Substitutions in a minibinder against a Tox-REase-3 domain protein

Our target is a Tox-REase-3 domain-containing protein from Flavobacteriales: MGGGLESVVKNVDEGVGKVGKKVKSAIQNKLDNLEEFMKTPDFKNYMNKSWKKYKGKLSREKWEKRYKTLYKNREKGKISESKFKDLMGADATQLEIQVGNSKRYVDNVLNGTAREIKSGKVTWSAYKNQVMKDIEIVSQKLGGIDKIEWHCFGEVDFNFLHNLKKELKKYNLTNSDFTVIKY

Our starting design is a 63-residue minibinder: MSEEDIPKVFESDDEIYVVYRGNTYKLEPAPGTFSGDEELSSEDQKKLGNVVLDYLDALIESQ

Predicted complex (target, then binder):
């Protein structure tokens, strides 16, 4: 990690971080359970039935690999959001906020804090538009939101943190407005 | 809901594509993410992933 963003990023060892580490453990446990489920006869039978209904032109091998990859991605996202809500609380989940001519779906809201839950790798190229929407949300208190938290359970790229710091400074925001929490 | 907001899945040459908001995106099979001339938000990456998963599960017919 570069030295440019210590004031924006919290590495959590405090009480909130301890609950967040329970979320991280629950994600890994679910992923392990998914790998075991995918080895069961029930899952294999389901794959065979879905394959017989599939009308495209992919080979069975290519179809199954894409299916499993997308299925794991979806389930990992669902469990991270669900477990976070269970352990960290929420007034709302998947809150739709109008941002200019676009929309932002916020994963978790508690007491005016919008909490984004990232279970995979976080990069600037993938998330810059989402960051800019979140900056507008907190700057204008859209949807009653006065703070943004990004709860990152996977890797966070250096360029993401670097560019986030630049944008926050440009809009006169600090980590009391927008913070990244790495687990 | 506009027609442009509804992702449409198709196959070509052993690849899966999605048309979404006037752009065509290709499924990168190993990561399960979508690439195209325009960047996708993480929200839209999830949306397209779910649509393709439903297509592969035969919940959405070929477009």
């Amino acid at each position: 990690m570069g030295g440019g963003l210590e004031s924006v990023v919290k590495n959590v060892d405090e009480g909130v971080g301890k609950v967040g580490k329970k979320v991280k453990s629950a994600i890994q446990n679910k992923l392990d359970n998914l790998e075991e489920f995918m080895k069961t006869p029930d899952f294999k039978n389901y794959m065979n039935k879905s394959w017989k209904k599939y009308k495209g032109k992919l080979s069975r091998e290519k179809w199954e690999k894409r299916y499993k990859t997308l299925y794991k991605n979806r389930e990992k996202g669902k469990i991270s959001e669900s477990k976070f809500k269970d352990l960290m609380g929420a007034d709302a989940t998947q809150l739709e906020i109008q941002v200019g001519n676009s929309k932002r779906y916020v994963d978790n809201v508690l007491n005016g804090t919008a909490r984004e839950i990232k279970s995979g790798k976080v990069t600037w190229s993938a998330y810059k538009n989402q960051v800019m929407k979140d900056i507008e949300i907190v700057s204008q208190k859209l949807g009653g939101i006065d703070k943004i938290e990004w709860h990152c359970f996977g890797e966070v790229d250096f360029n993401f943190l670097h560019n986030l710091k630049k944008e926050l400074k440009k809009y006169n925001l600090t980590n009391s407005d927008f913070t990244v929490i790495k687990y | 809901m506009s027609e442009e907001d509804i992702p449409k899945v198709f196959e070509s040459d052993d690849e899966i594509y999605v048309v979404y908001r006037g752009n065509t995106y290709k499924l990168e099979p190993a990561p399960g993410t979508f690439s195209g001339d325009e960047e996708l938000s993480s929200e839209d990456q999830k949306k397209l992933g779910n649509v393709v998963l439903d297509y592969l599960d035969a919940l959405i017919e070929s477009q």

Every structure here, and every verdict on binding, comes from computation rather than measurement.

1. We begin with K46R, in the binder's helix, where Lys46 forms a salt bridge with the target's Glu81. The substitution is predicted to destabilize the complex. Arginine keeps the bridge, but farther along the helix the binder's Asp57 loses hold of the target's Tyr46. That shift may be the cost, and the starting design remains the running best.

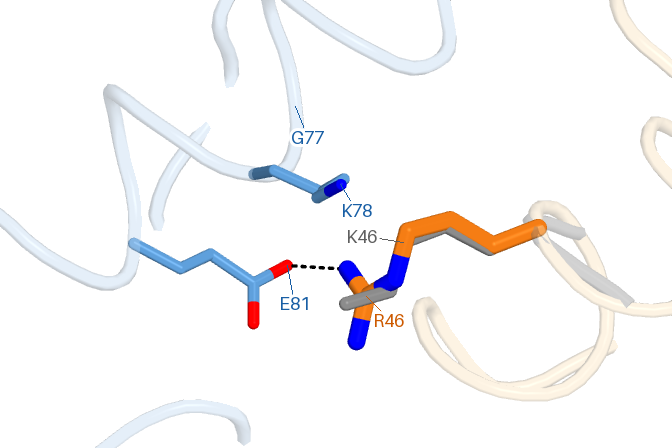
K46R near the target's Lys78 and Glu81, with the old binder laid onto the new pose; in the close-ups, old side chains are gray, new ones orange and target residues blue. Only one of the repeated predictions is pictured each time, with dashes for its possible hydrogen bonds; the text goes by what most predictions agree on, which may be fewer bonds.

2. Next is L53Y. The binder's Leu53 nestles among Tyr67, Leu70, Tyr71 and Arg74 on a target helix. L53Y is a large predicted loss for binding, and the variant cannot be placed reliably on the target. A rigid ring with a polar tip is probably too much for this largely hydrophobic pocket. We keep leucine.

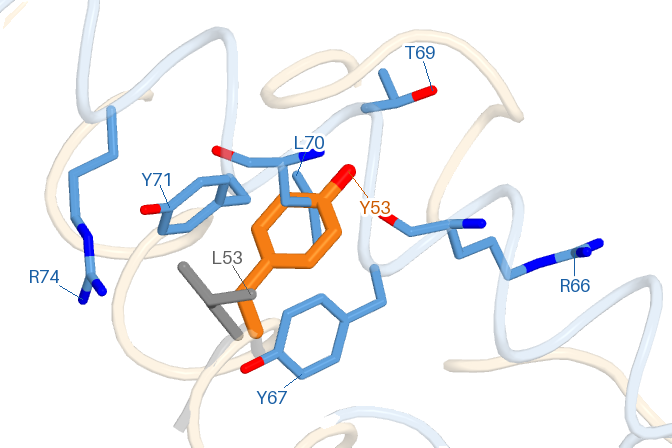
L53Y among the target's Tyr67, Leu70, Tyr71 and Arg74, with the variant laid onto the earlier design's pose.

3. Now we combine E11L, G49S and L53F. The binder's Glu11 hydrogen-bonds to the target's Tyr54 and the backbone of Lys57, Gly49 grazes the target's Leu70, and Leu53 fills the pocket we just saw. In this variant, the modeled bond with the target is far weaker than in the running best. No trustworthy pose emerges. Lost hydrogen bonds or a crowded helix face could be responsible, but we cannot separate them, and all three substitutions are dropped.

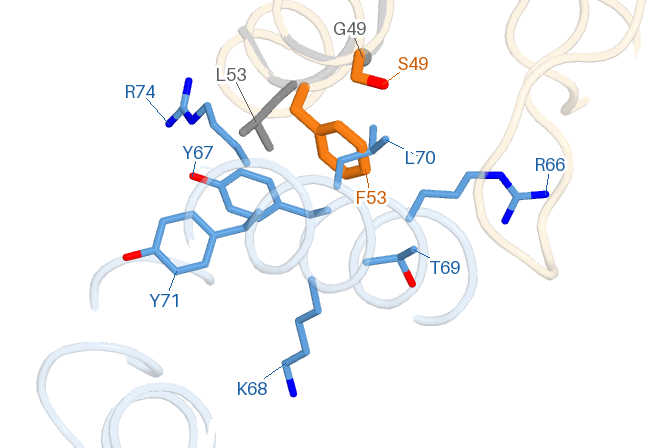
L53F and G49S near the target's Tyr67, Leu70, Tyr71 and Arg74, with the variant laid onto the earlier design's pose.

4. Consider L56Y. The binder's Leu56 lies against the target's Trp63, Arg66 and Tyr67, and its backbone hydrogen-bonds to Trp63. The calculation suggests much poorer binding. Tyrosine reaches the target's Tyr54 and still touches Tyr67, but gives up Trp63 and Arg66. Perhaps its hydroxyl cannot be accommodated where leucine sat, pushing the ring elsewhere. Leucine stays.

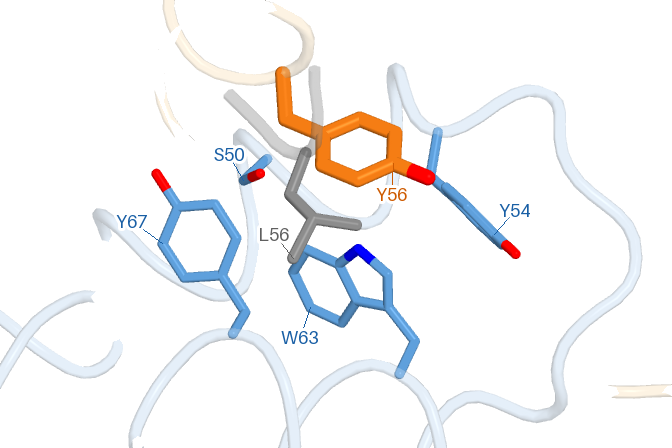
L56Y with the target's Ser50, Tyr54, Trp63 and Tyr67, the old binder laid onto the new pose.

5. D14A takes us to a binder loop, where Asp14 makes a salt bridge with the target's Lys62. The predicted affinity roughly equals that of the running best. Alanine only brushes the target's Leu58, Lys62 and Arg66, so the bridge seems to be worth little, as is common where water competes for the charges. With nothing gained, we retain Asp14.

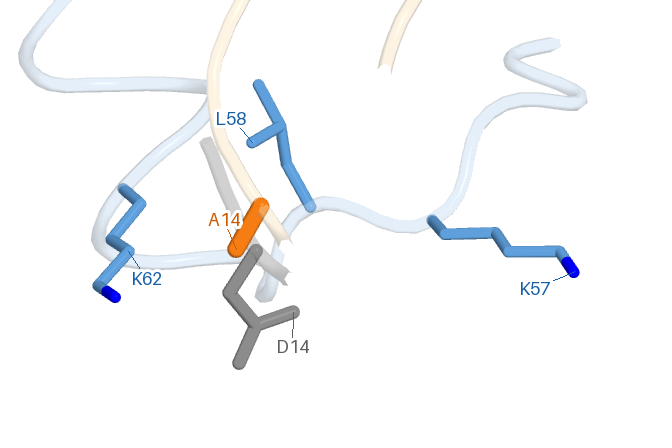
D14A beside the target's Lys57, Leu58 and Lys62.

6. Here P31E, E43S and A58G come together. The binder's Pro31 makes a backbone hydrogen bond to the target's Asn73, Glu43 pairs with the target's Arg104 and touches Tyr105, and Ala58 leans on the target's Lys53. The modeled complex suggests that this variant tightens binding. Glu31 keeps the backbone bond, Ser43 touches Tyr105 without the salt bridge, and Gly58 hardly reaches Lys53. Elsewhere, the binder's Leu56 picks up the target's Tyr54, and Pro29 bonds to the target's Thr69. The contacts offer no clear explanation, and no single substitution can take the credit. All three enter the new running best.

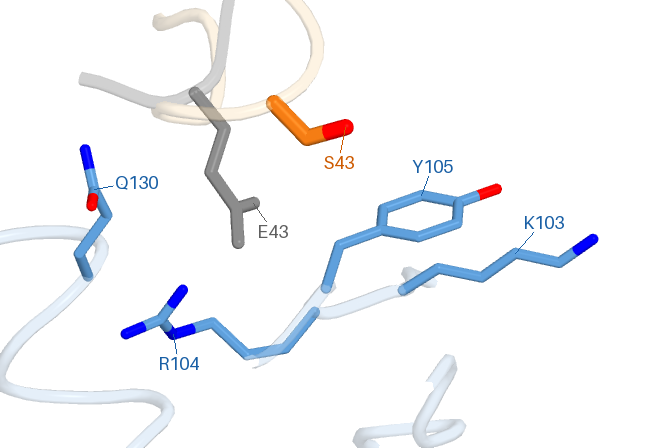
E43S beside the target's Lys103, Arg104, Tyr105 and Gln130.

7. We turn to L27W, E39Q and L56I. The binder's Leu27 rests on the target's Arg66 and Leu70, Glu39 pairs with the target's Lys128, and Leu56 sits in the aromatic cluster around the target's Trp63. The combination is predicted to destabilize the complex severely, leaving no dependable pose. Tryptophan adds bulk, glutamine removes a charge, and isoleucine branches close to the helix backbone. Any of these might be the trouble, and none is kept.

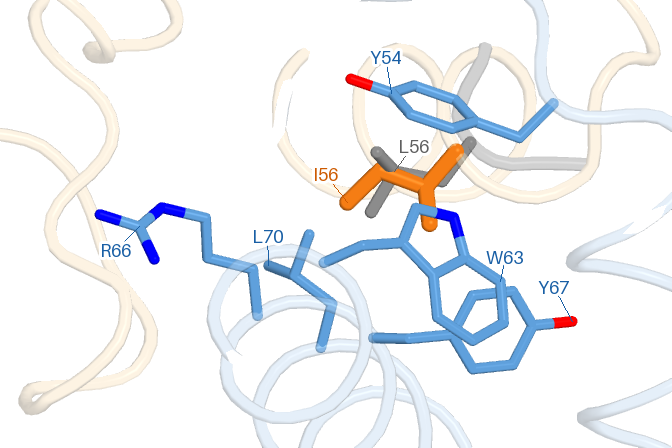
L56I near the target's Tyr54, Trp63, Arg66 and Tyr67, with the variant laid onto the earlier design's pose.

8. With P29D we change a binder loop proline that touches the target's Arg66 and bonds through its backbone to Thr69. P29D is computed to be about binding-neutral. Aspartate stays against Arg66 and forms a salt bridge with it, but the Thr69 bond goes. The exchange apparently comes out even, and proline remains.

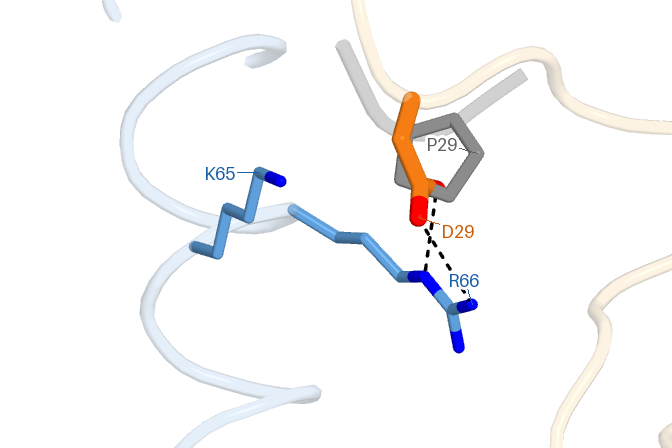
P29D next to the target's Lys65 and Arg66.

9. L59E alters a binder residue just past the helix, where Leu59 has no lasting contact with the target. In this variant, the predicted bond with the target is about as strong as in the running best. Glutamate finds the target's Lys53, while the binder's Asp57 loses its packing against the target's Tyr67. Again an added salt bridge seems to buy little, and we leave it behind.

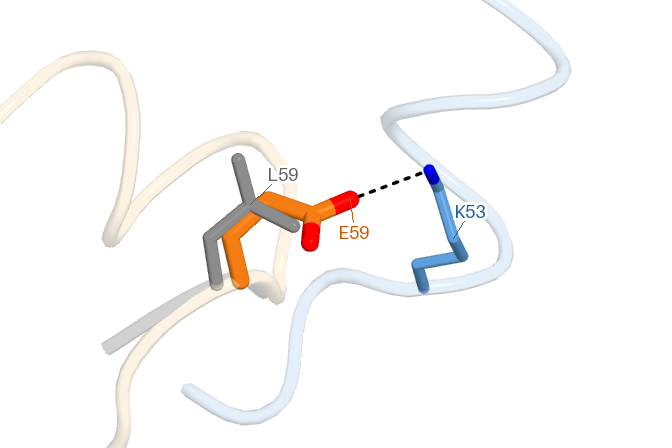
L59E with the target's Lys53.

10. Next come S41Y, L56F and G58Q. The binder's Ser41 and Gly58 skim the target's Lys133 and Lys53, respectively, while Leu56 contacts the target's Tyr54, Trp63, Arg66 and Tyr67. Modeling suggests essentially unchanged binding. Tyr41 settles against Lys133, and Gln58 finds no regular partner. Phe56 keeps leucine's neighbors and adds the target's Leu58, but the binder's Glu15 loses its bridge to Arg66. Recall L56Y: the hydroxyl may have mattered more than the ring, although the accompanying substitutions blur the comparison. The running best stands.

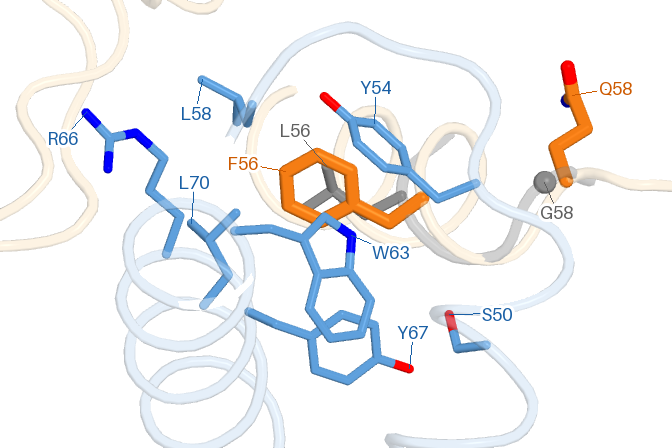
L56F and G58Q near the target's Tyr54, Leu58, Trp63, Arg66 and Tyr67.

11. Now take G49A. Gly49, in the binder's helix, makes only glancing contact with the target's Leu70. The predicted affinity exceeds that of the running best. The new methyl group fits against the target's Leu70 and Arg74, probably filling a small gap, and alanine also favors a helix more than glycine does. We carry Ala49 forward.

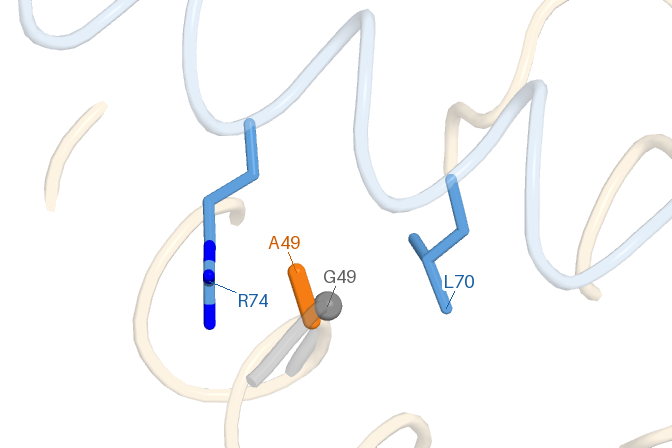
G49A with the target's Leu70 and Arg74, the old binder laid onto the new pose.

12. We revisit L53F, this time alone. The binder's Leu53 still sits among the target's Tyr67, Leu70, Tyr71 and Arg74. The modeled complex suggests that L53F loosens binding. Phenylalanine touches the same residues, but the binder's Ala49 comes away from the target's Arg74, and Lys46 from the target's Lys78. As with tyrosine, the ring seems too bulky, here perhaps propping the helix off the surface. We stay with leucine.

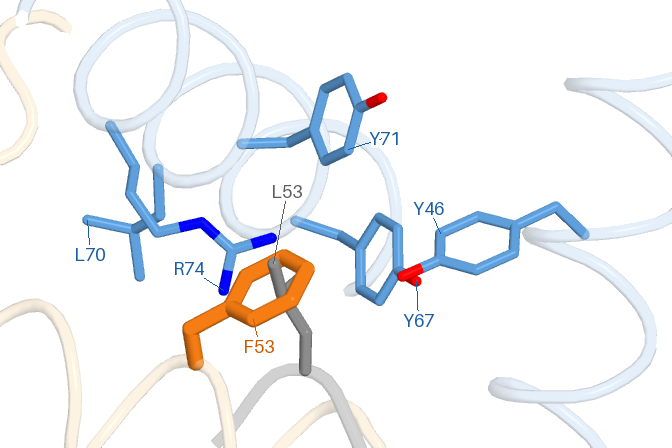
L53F among the target's Tyr46, Tyr67, Leu70, Tyr71 and Arg74.

13. K46R also returns. In the running best, the binder's Lys46 pairs with the target's Glu81 and lies along Lys78. This time the substitution is predicted to stabilize the complex. Arginine keeps those contacts and extends to the target's Arg74, which it did not engage in the first variant. The intervening substitutions, perhaps nearby Ala49, may have seated the helix so that the broader side chain has a surface to lie on. Arg46 joins the running best.

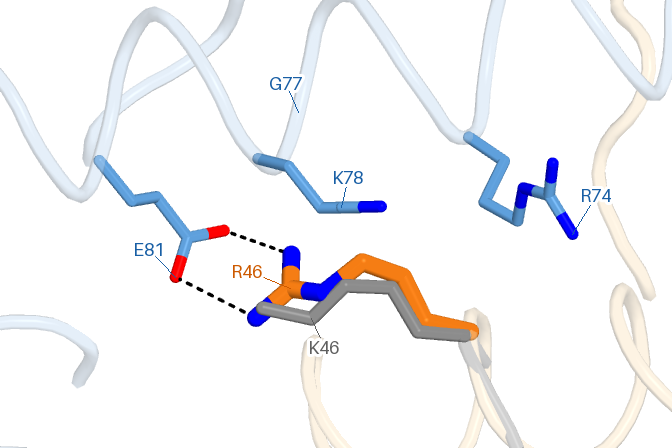
K46R with the target's Arg74, Gly77, Lys78 and Glu81.

14. Here we have A30D, R46K and D54L. The binder's Ala30 lightly touches the target's Lys65 and Thr69, Arg46 spans the target's Arg74, Lys78 and Glu81, and Asp54 has no persistent partner. Together they are a large predicted loss for binding. Asp30 gains a bridge to Lys65, but Lys46 scarcely reaches Glu81, Leu54 finds nothing, and the binder's Ser42 loses its bond to the target's Gln94. Giving up arginine likely contributes, in line with the previous variant, though the other substitutions may share the cost. We discard all three.

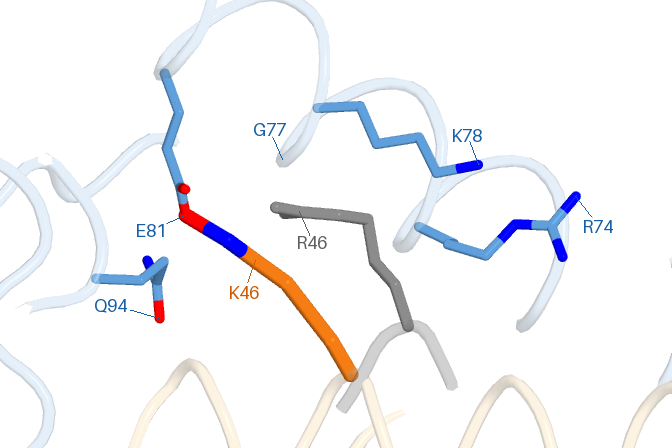
R46K with the target's Arg74, Lys78, Glu81 and Gln94.

15. Now consider G32R, E39R and E61K. The binder's Gly32 makes a backbone bond to the target's Asn73, and Glu61 just reaches the target's Lys55. Glu39 by now bridges the target's Arg104 and Lys133 and bonds to the backbone of Tyr105. In this variant, the computed bond with the target is far weaker than in the running best. Arg32 touches the target's Ala126 instead of Asn73, Arg39 keeps only a faint contact with Tyr105, and Lys61 is disengaged. Each substitution adds positive charge toward a basic surface, so repulsion is plausible, though we cannot apportion it. None is adopted.

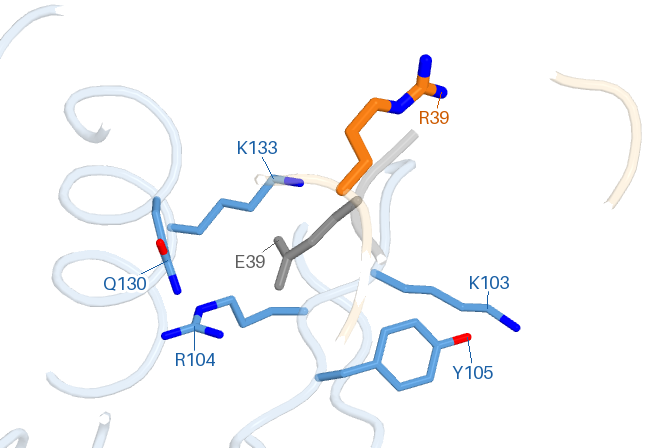
E39R facing the target's Lys103, Arg104, Tyr105, Gln130 and Lys133.

16. S42E changes the start of the binder's helix, where Ser42 hydrogen-bonds to the target's Glu81, Gln94 and Asp107. The calculation suggests poorer binding. Glutamate loses those bonds and barely reaches Asp107, while the binder's Glu39 slips off Tyr105. This patch of the target is acidic, and a longer, negative side chain is probably repelled where a small hydroxyl could donate a hydrogen bond. Serine stays.

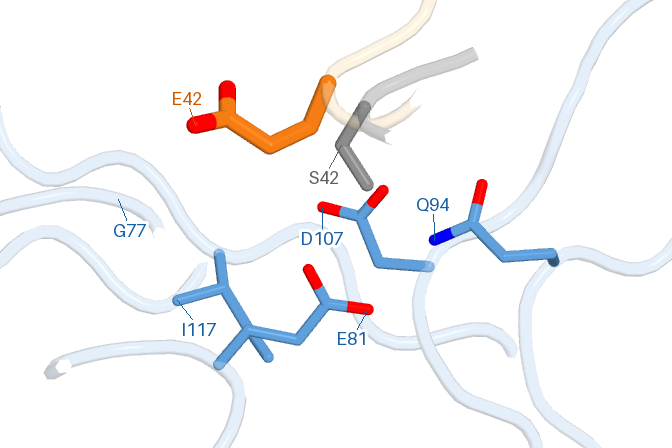
S42E near the target's Glu81, Gln94 and Asp107.

Our best design is therefore variant 13, carrying P31E, E43S, K46R, G49A and A58G. It has a confidently modeled interface and is predicted to bind far better than the starting design.

Its sequence is: MSEEDIPKVFESDDEIYVVYRGNTYKLEPAEGTFSGDEELSSSDQRKLANVVLDYLDGLIESQ

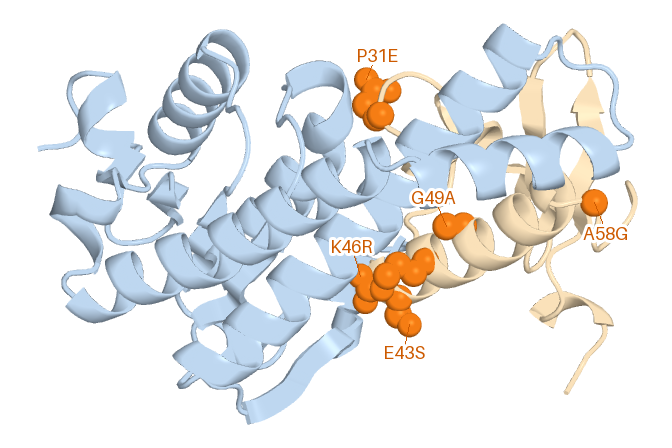
The whole final complex, with the target pale blue, the binder pale orange and the side chains that differ from the start as orange spheres.

So what does this target want? The predictions favor a binder helix fitted closely against the target's Trp63, Tyr67, Leu70, Tyr71 and Arg74. On the binder, that means alanine rather than glycine at 49, leucine at 53, and a nonpolar side chain at 56, where leucine serves and phenylalanine may be tolerated. Arginine at 46, reaching the target's Glu81, is favored only in the later background.

Around this core, the modeled interface uses a small hydroxyl at binder position 42 for the target's Glu81 and Asp107, and an acid at 39 for its Arg104 and Lys133. The binder's Glu11, Leu27 and Asp57 also make contacts, although no variant tests them alone.

The predictions argue against aromatic rings at binder position 53, tyrosine at 56, glutamate at 42 and, less certainly, added positive charge facing the target's basic patches. Adding or removing peripheral salt bridges makes little predicted difference, so they favor close fit at the core first, with charge matched to each local patch.